Client: The target is a DUF5615 domain-containing protein from Leptospira.

Its sequence is: MLLYDANLSPNLVEHLSDIFPNSKHVFSLGIQSSDELIWEKAYEKKLIIVTKDNDFNKILEKKGFPPKIIQIKRGNCSTSSVVTLLKENCETIIAFTKNPEAGILFLV

The starting antibody Fv is: VH: EVTLKESGPALVKPTQTLTLTCTFSGFSATSRDFEVGWIRQPPGKALEWLANIKWNDRKRYNPSLKNRLTISKDTSKNQVVLTMTNMDPVDTATYYCARFALTAFDVWGQGTMVTVSS VL: DIQMTQSPSSLSASVGDRVTITCLASEDIEGFLAWYQQKPGKAPKLLIYAADDLESGVPSRFSGSGSGTDYTLTISSLQPEDFATYYCQQSYSLPYTFGGGTKVEIK

This is the structural model for those sequences.
């Protein structure tokens, strides 16, 4: 369901597996530090990119979605804090995945 | 309002099987974020985690209890049930059920004291 | 299993004191740390989750901090209702484990 960018812990896949099944981390796909390759793989596998930074915003503006982007804007960066943020917003994220008019979701 | 309440016997003899029921309200066993666990506390001692059950019926057990535990839920009755076999006097404790939300147990039942003695 | 070591095991303090309780995990728990308050004969009450997030309805004098293996609960100005036993708990990996507790008593 989700593709976690390199700035997020690979452990998110396991900790969130029951809520966001079939999620991947960029390391498990062998994807190097290329945002274009991550974009293409997310499109191919129908995954939503989750990231802490805004590097994908320019690609989104140029190419449009899919893939959709979830950008985490909270200053607290621990793995447990990311887990709590994604769990708190579970219903919002699910609704976002189904919204044909929205390509980016900001979580604060 | 979210509440949980434990029920079961106050006294159990050694070797018997303990069955505890957690009756909850204010949240649903069908919600994707549903998770309930059992924790015990021997008198004057620290807390010990026993088991959790999730909305998708996934179960997790404390491995130190070597298959003595079974957890189940009844979504229509808003109940979670813990069974613990081969009770021993060292299992004397207050038993709590609690909701696991986000990364912690955020709402606890009042607890039920279980004494194991002949 | 991840061992959780609390210190001190007990302390005496006066109303208005700043109180600090520490919790040491035997391995990196990545901020998966909760703090509970327990009064005699009562169930534990969640204070802090995810190391530093304050549970709804908990007074702002309670705060959590730390990372990796080292975590701290701070009570900035101790109140009469804060005399209790405090437990840390890791939720990083199974089995979930609790610290031994810290009893905060009236000086």
């Amino acid at each position: 369901m989700l593709l976690y960018d390199a700035n997020l812990s690979p452990n998110l896949v396991e900790h969130l597996s029951d809520i966001f099944p079939n999620s991947k981390h960029v390391f498990s796909l062998g994807i190097q530090s290329s945002d274009e390759l991550i974009w293409e793989k997310a499109y191919e596998k129908k995954l939503i990119i989750v990231t802490k930074d805004n590097d994908f915003n320019k690609i989104l503006e140029k190419k449009g979605f899919p893939p959709k982007i979830i950008q985490i804007k909270r200053g607290n960066c621990s793995t447990s804090s990311v887990v709590t943020l994604l769990k708190e917003n579970c219903e919002t994220i699910i609704a976002f995945t189904k919204n044909p008019e929205a390509g980016i979701l900001f979580l604060v | 309002e979210v509440t949980l309440k434990e029920s079961g016997p106050a006294l159990v003899k050694p070797t018997q099987t303990l069955t505890l029921t957690c009756t909850f309200s204010g949240f649903s066993a069908t919600s994707r974020d549903f998770e309930v666990g059992w924790i015990r506390q021997p008198p004057g001692k620290a807390l010990e985690w026993l088991a959790n059950i999730k909305w998708n019926d996934r179960k997790r057990y404390n491995p130190s209890l070597k298959n003595r535990l079974t957890i189940s839920k009844d979504t229509s009755k808003n109940q979670v049930v813990l069974t613990m076999t081969n009770m021993d006097p060292v299992d004397t404790a207050t038993y709590y059920c609690a909701r696991f939300a986000l990364t912690a147990f955020d709402v606890w039942g009042q607890g039920t004291m279980v004494t194991v003695s002949s | 299993d991840i061992q959780m070591t609390q210190s001190p095991s007990s302390l005496s303090a006066s109303v208005g004191d700043r109180v600090t309780i520490t919790c040491l995990a035997s391995e990196d728990i990545e901020g998966f740390l909760a703090w509970y308050q327990q009064k005699p004969g009562k169930a534990p009450k969640l204070l802090i989750y995810a190391a530093d997030d304050l549970e709804s309805g908990v007074p702002s004098r309670f705060s959590g901090s730390g990372s990796g293996t080292d975590y701290t609960l701070t009570i900035s100005s101790l109140q009469p209702e804060d005399f209790a036993t405090y437990y840390c708990q890791q939720s990083y990996s199974l089995p979930y484990t609790f610290g031994g507790g810290t009893k905060v008593e009236i000086k």

Consultant: Every structure and binding outcome here is a computed prediction, untested by experiment.

Client: Numbering sequentially along each chain, with H: and L: for the binder's heavy and light chains and no prefix for the target, how does H:Thr103Gln fare in the first round?

Consultant: It ranks lower than the starting design. This CDR-H3 threonine only grazes Ser80, Val83 and Thr84, and with glutamine the binder has no reliable placement. The longer side chain may not fit there.

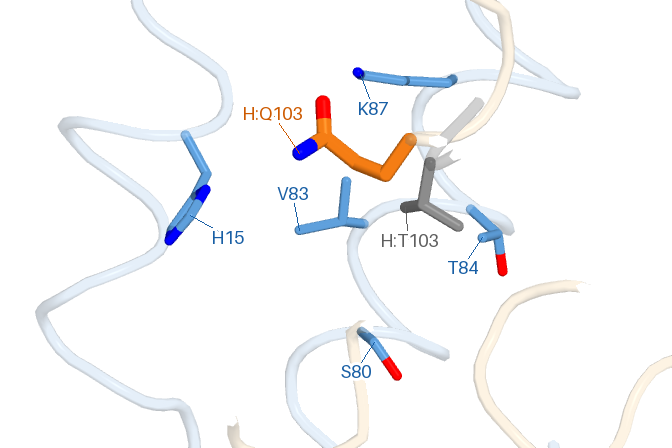
H:Thr103Gln is overlaid on the earlier pose near Ser80, Val83 and Thr84, with the old side chain gray, the new one orange and target residues blue. Here and below, any dashes link polar atoms that lie close in one sampled model; only those that persist from model to model count as bonds in the text.

Client: What about L:Asp52Asn, in CDR-L2?

Consultant: It is predicted to bind better and becomes the running best. Aspartate brushes Asn76 and Ser81, while asparagine brushes only Ser81. Removing a negative charge may help, but these faint contacts do not explain the gain.

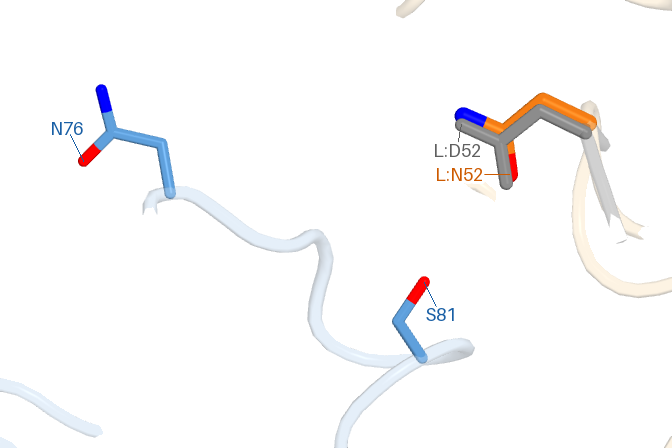
L:Asp52Asn is shown beside Asn76 and Ser81.

Client: How does H:Leu102Tyr do in CDR-H3?

Consultant: It ranks far lower. Leucine rests against Thr84, Lys87 and Glu88, and its backbone hydrogen-bonds to Lys87. Tyrosine leaves the binding arrangement uncertain, suggesting that its large, rigid ring cannot use the same space.

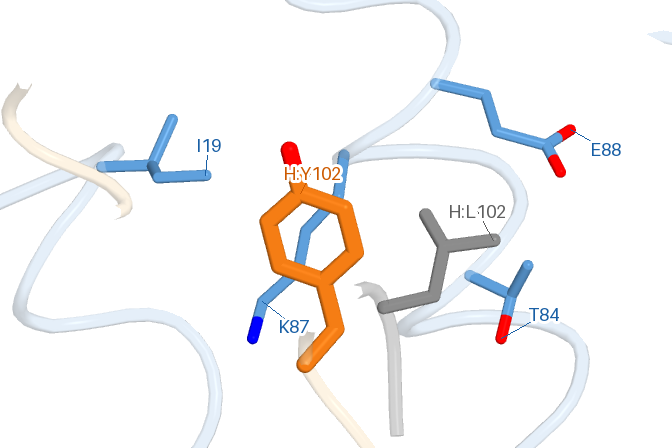
H:Leu102Tyr appears with Ile19, Thr84, Lys87 and Glu88.

Client: And L:Ala50Ser, in CDR-L2?

Consultant: It ranks about level, so alanine stays. Serine keeps alanine's contact with Ser80 and adds hydrogen bonds to Ser80 and Thr84. Elsewhere, L:Glu30 gains a backbone hydrogen bond with Thr79 and L:Tyr92 settles against Asn11, but L:Tyr49 loses its packing against Thr84. The extra hydrogen bonds may only repay the cost of shedding water.

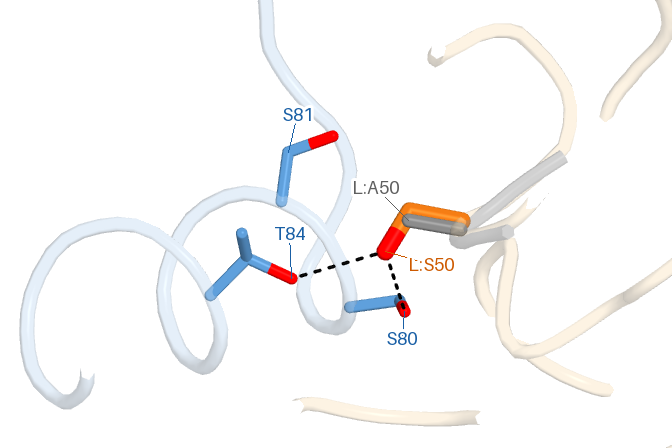
L:Ala50Ser is drawn with Ser80, Ser81 and Thr84.

Client: What does H:Ala101Gly do?

Consultant: This variant is expected to be a stronger binder and takes over as the running best. The CDR-H3 alanine has no lasting target contact, while glycine just reaches Lys87, and L:Tyr49 stops packing against Thr84. The contacts explain little, though glycine might let the loop sit more comfortably.

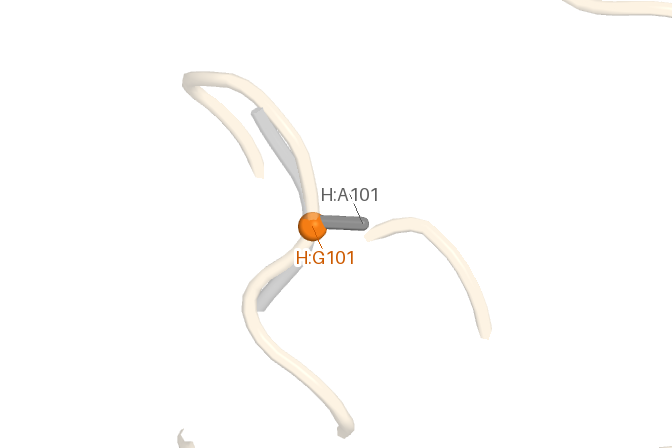
H:Ala101Gly is shown with no target residue near enough to draw.

Client: How about L:Glu30Asp, in CDR-L1?

Consultant: Predicted binding is about the same, and glutamate stays. Both residues lie against Thr79 and hydrogen-bond to it and to the Ser80 backbone. The shorter aspartate gives up bonds to Ser9 and Asn11 but gains one to the Thr79 backbone, while L:Tyr92 gains packing against Asn11. These changes seem to cancel.

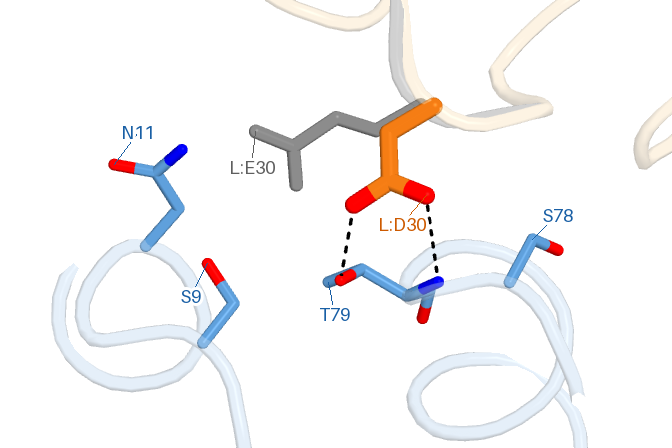
L:Glu30Asp sits among Ser9, Asn11, Ser78 and Thr79.

Client: What happens to H:Leu102Tyr now that H:Gly101 is next to it?

Consultant: It is again predicted to bind far worse. Leucine's fit against Thr84, Lys87 and Glu88 gives way to a complex that cannot be modelled reliably. A flexible neighbour apparently does not make room for the ring.

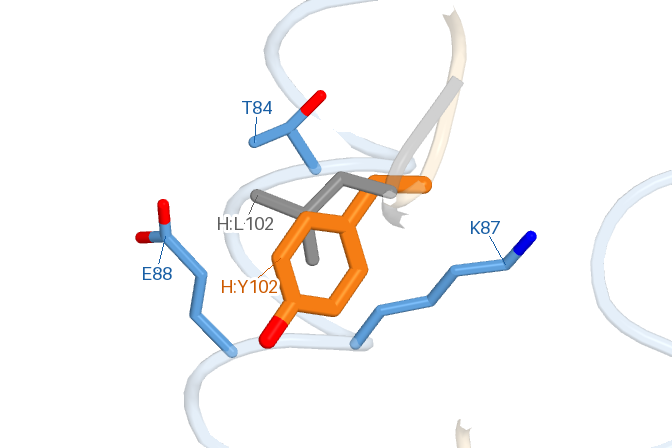
H:Leu102Tyr is seen beside Thr84, Lys87 and Glu88.

Client: And the round with H:Thr103Lys?

Consultant: That ranks far lower. In the running best, threonine nestles against Val83, whereas lysine yields no dependable pose. Together with the glutamine result, this suggests that long polar side chains suit the spot poorly.

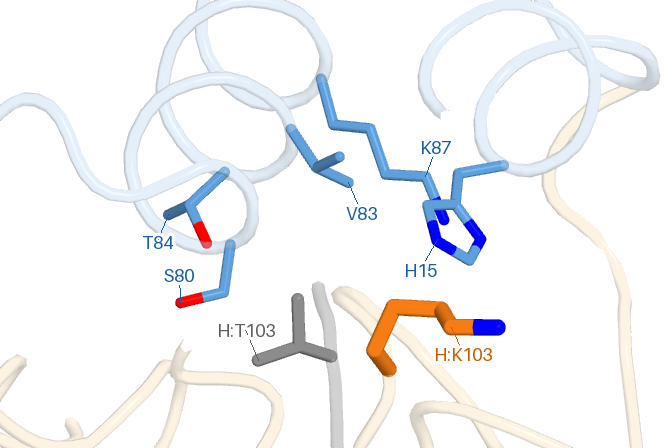
H:Thr103Lys appears near His15, Val83, Thr84 and Lys87.

Client: What comes of L:Phe32Lys, in CDR-L1?

Consultant: A much weaker binder is expected. Phenylalanine presses against His15, Thr79, Ser80 and Val83, and with lysine the binder's position is unresolved. A flexible, charged chain probably cannot replace that broad nonpolar face.

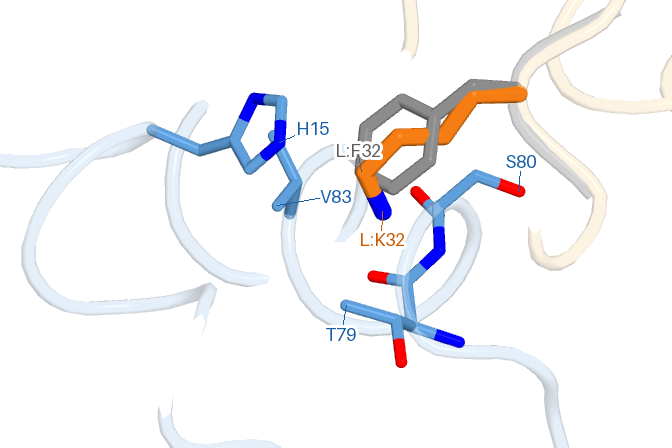
L:Phe32Lys is overlaid on the earlier pose beside His15, Thr79, Ser80 and Val83.

Client: And L:Phe32Tyr at the same position?

Consultant: It also ranks far lower. Tyrosine adds only a hydroxyl, yet no convincing pose replaces phenylalanine's fit. That polar group may be awkward to accommodate against these residues.

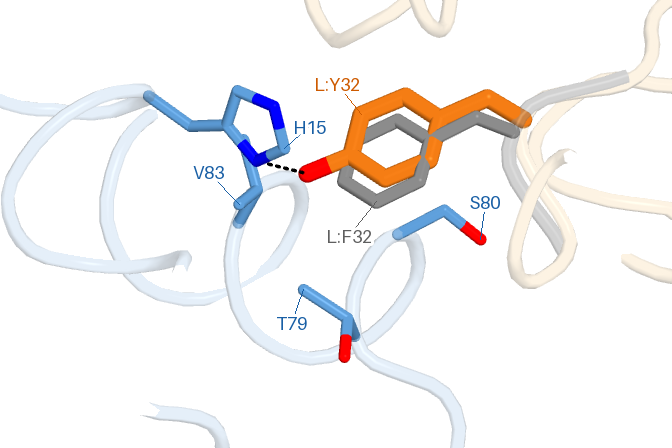
L:Phe32Tyr is drawn with His15, Thr79, Ser80 and Val83.

Client: How does H:Asp33Leu fare in CDR-H1?

Consultant: It is predicted to bind far better and becomes the running best. Aspartate makes no consistent contact, whereas leucine lies against Ile19 and Lys87, and neighbouring H:Arg32 gains packing against Cys90. Isoleucine and lysine's hydrocarbon stem probably offer a nonpolar surface that suits leucine better than a carboxylate.

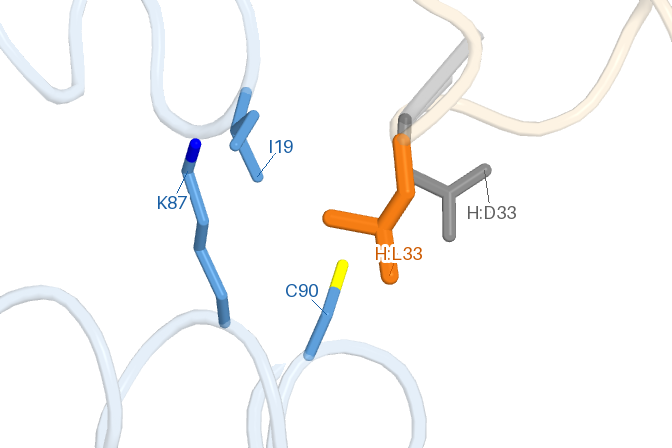
H:Asp33Leu is shown with Ile19, Lys87 and Cys90.

Client: What about H:Trp55Tyr, in CDR-H2?

Consultant: The ranking hardly moves, so tryptophan stays. Both residues lean on Asp18 and hydrogen-bond to its backbone, so either ring seems able to do the job.

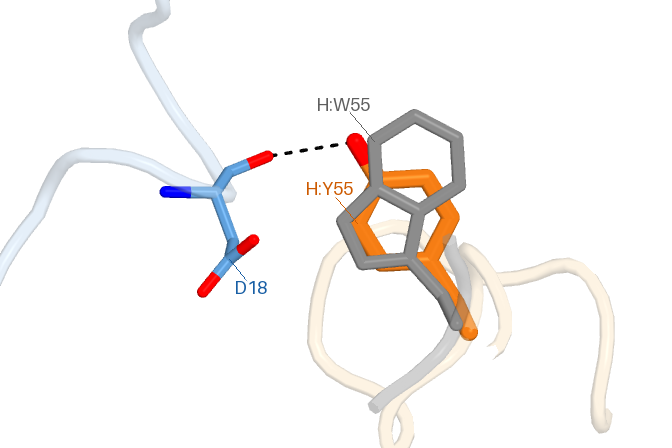
H:Trp55Tyr appears beside Asp18.

Client: How does the round with L:Phe32Asn turn out?

Consultant: It ranks far lower than the running best. Phenylalanine covers His15, Thr79, Ser80 and Val83, while the asparagine variant cannot be placed with confidence. A small polar amide is probably a poor stand-in for the aromatic ring.

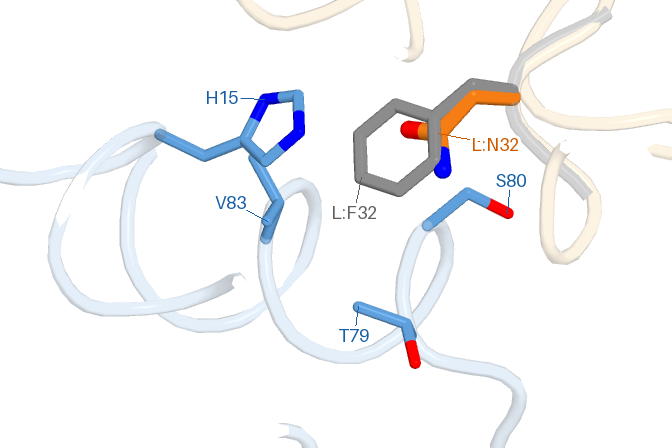
L:Phe32Asn is overlaid on the earlier pose near His15, Thr79, Ser80 and Val83.

Client: And H:Arg58Pro, in CDR-H2?

Consultant: It is expected to be a weaker binder. Arginine forms a salt bridge with Asp18, which proline only skims, and the hydrogen bond from H:Asn56 to Asp18 disappears too. Losing the charge pair is a likely cause, and proline may also distort the loop.

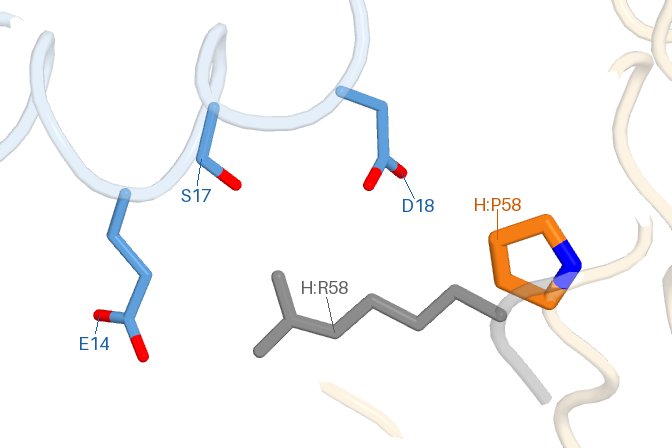
H:Arg58Pro is seen with Glu14, Ser17 and Asp18.

Client: Where does H:Trp55Arg rank?

Consultant: About level with the running best, and it is not kept. Arginine loses tryptophan's contacts with Asp18 and finds no stable partner. Meanwhile, H:Arg32 trades its hydrogen bond to the Ile19 backbone for a salt bridge with Glu91, which may compensate.

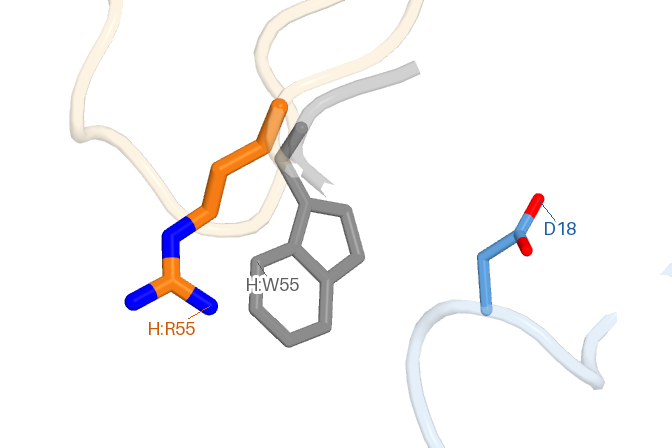
H:Trp55Arg is drawn next to Asp18.

Client: What does L:Asp53Ser change in CDR-L2?

Consultant: Predicted binding is essentially unchanged, so aspartate stays. It only brushes Thr84, and serine makes no persistent contact, so the position seems to contribute little.

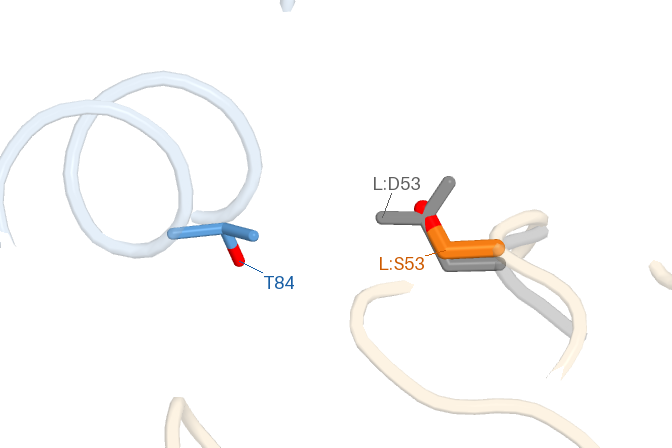
L:Asp53Ser is shown near Thr84.

Client: How does L:Phe32Tyr do with H:Leu33 in place?

Consultant: It ranks lower than the running best. This time tyrosine keeps the ring's packing against His15, Thr79, Ser80 and Val83 and adds a hydrogen bond to His15. L:Tyr92 also gains packing against His15, but H:Thr103 loses its hold on Val83. Accommodating the hydroxyl may cost more than the new bond returns.

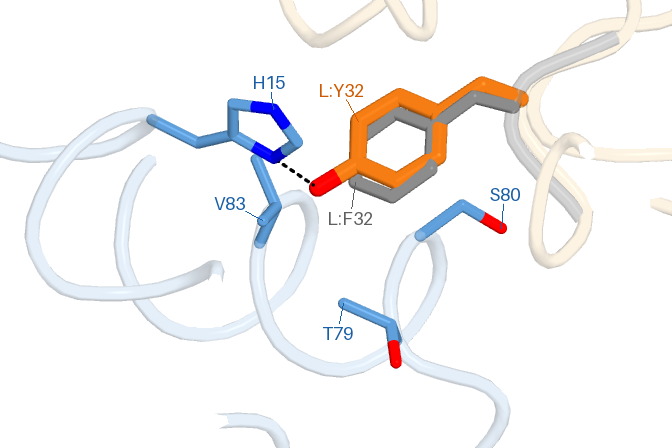
L:Phe32Tyr appears among His15, Thr79, Ser80 and Val83.

Client: And H:Leu102Gly?

Consultant: It is predicted to bind far worse. The backbone hydrogen bond to Lys87 survives, but the packing against Thr84, Lys87 and Glu88 vanishes. H:Leu33 also loses contact with Ile19, although H:Thr103 gains a hydrogen bond to Ser80. Given the tyrosine results, the site appears to need a side chain of about leucine's size and shape.

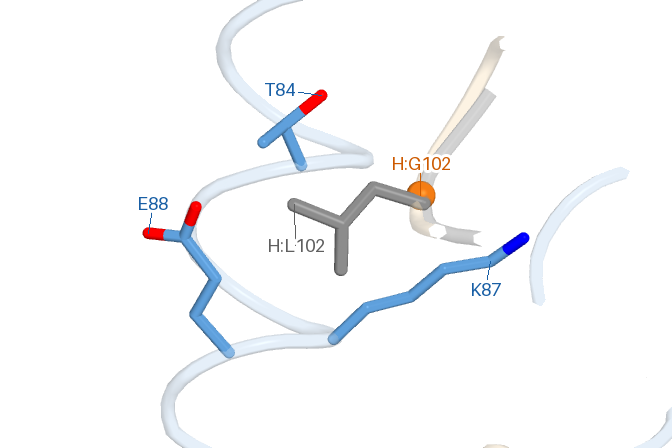
H:Leu102Gly is drawn with Thr84, Lys87 and Glu88.

Client: Which design ranks highest overall?

Consultant: The one carrying L:Asp52Asn + H:Ala101Gly + H:Asp33Leu, which is predicted to bind far better than the start.

Its sequence is: VH: EVTLKESGPALVKPTQTLTLTCTFSGFSATSRLFEVGWIRQPPGKALEWLANIKWNDRKRYNPSLKNRLTISKDTSKNQVVLTMTNMDPVDTATYYCARFGLTAFDVWGQGTMVTVSS VL: DIQMTQSPSSLSASVGDRVTITCLASEDIEGFLAWYQQKPGKAPKLLIYAANDLESGVPSRFSGSGSGTDYTLTISSLQPEDFATYYCQQSYSLPYTFGGGTKVEIK

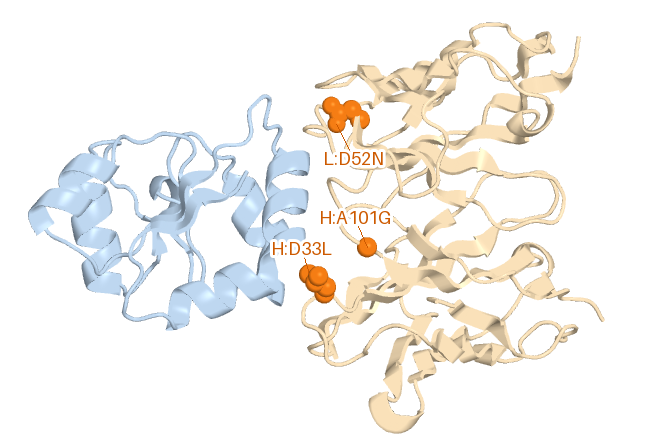
The whole final complex shows the target in pale blue and the binder in pale orange, with side chains that differ from the start as orange spheres.

Client: So what does this target want from a binder?

Consultant: The predictions favor well-fitted nonpolar side chains against its helices: H:Leu33 on Ile19 and Lys87, H:Leu102 on Thr84, Lys87 and Glu88, and L:Phe32 on His15, Thr79, Ser80 and Val83. They also prefer a compact threonine at H:103, glycine at H:101 and neutral asparagine at L:52, though contacts do not explain the last two.

Polar partners complete the modelled interface. H:Lys54 and H:Arg58 pair with Asp18, H:Arg60 pairs with Glu14, and either acidic residue at L:30 hydrogen-bonds to Thr79 and Ser80. The substitutions tried at H:55, L:50 and L:53 make little difference.

The predictions argue against long polar side chains at H:103, tyrosine or glycine at H:102, proline at H:58, and added polarity at L:32, even one hydroxyl. Here they reward covering nonpolar surface and preserving a close fit more than adding hydrogen bonds.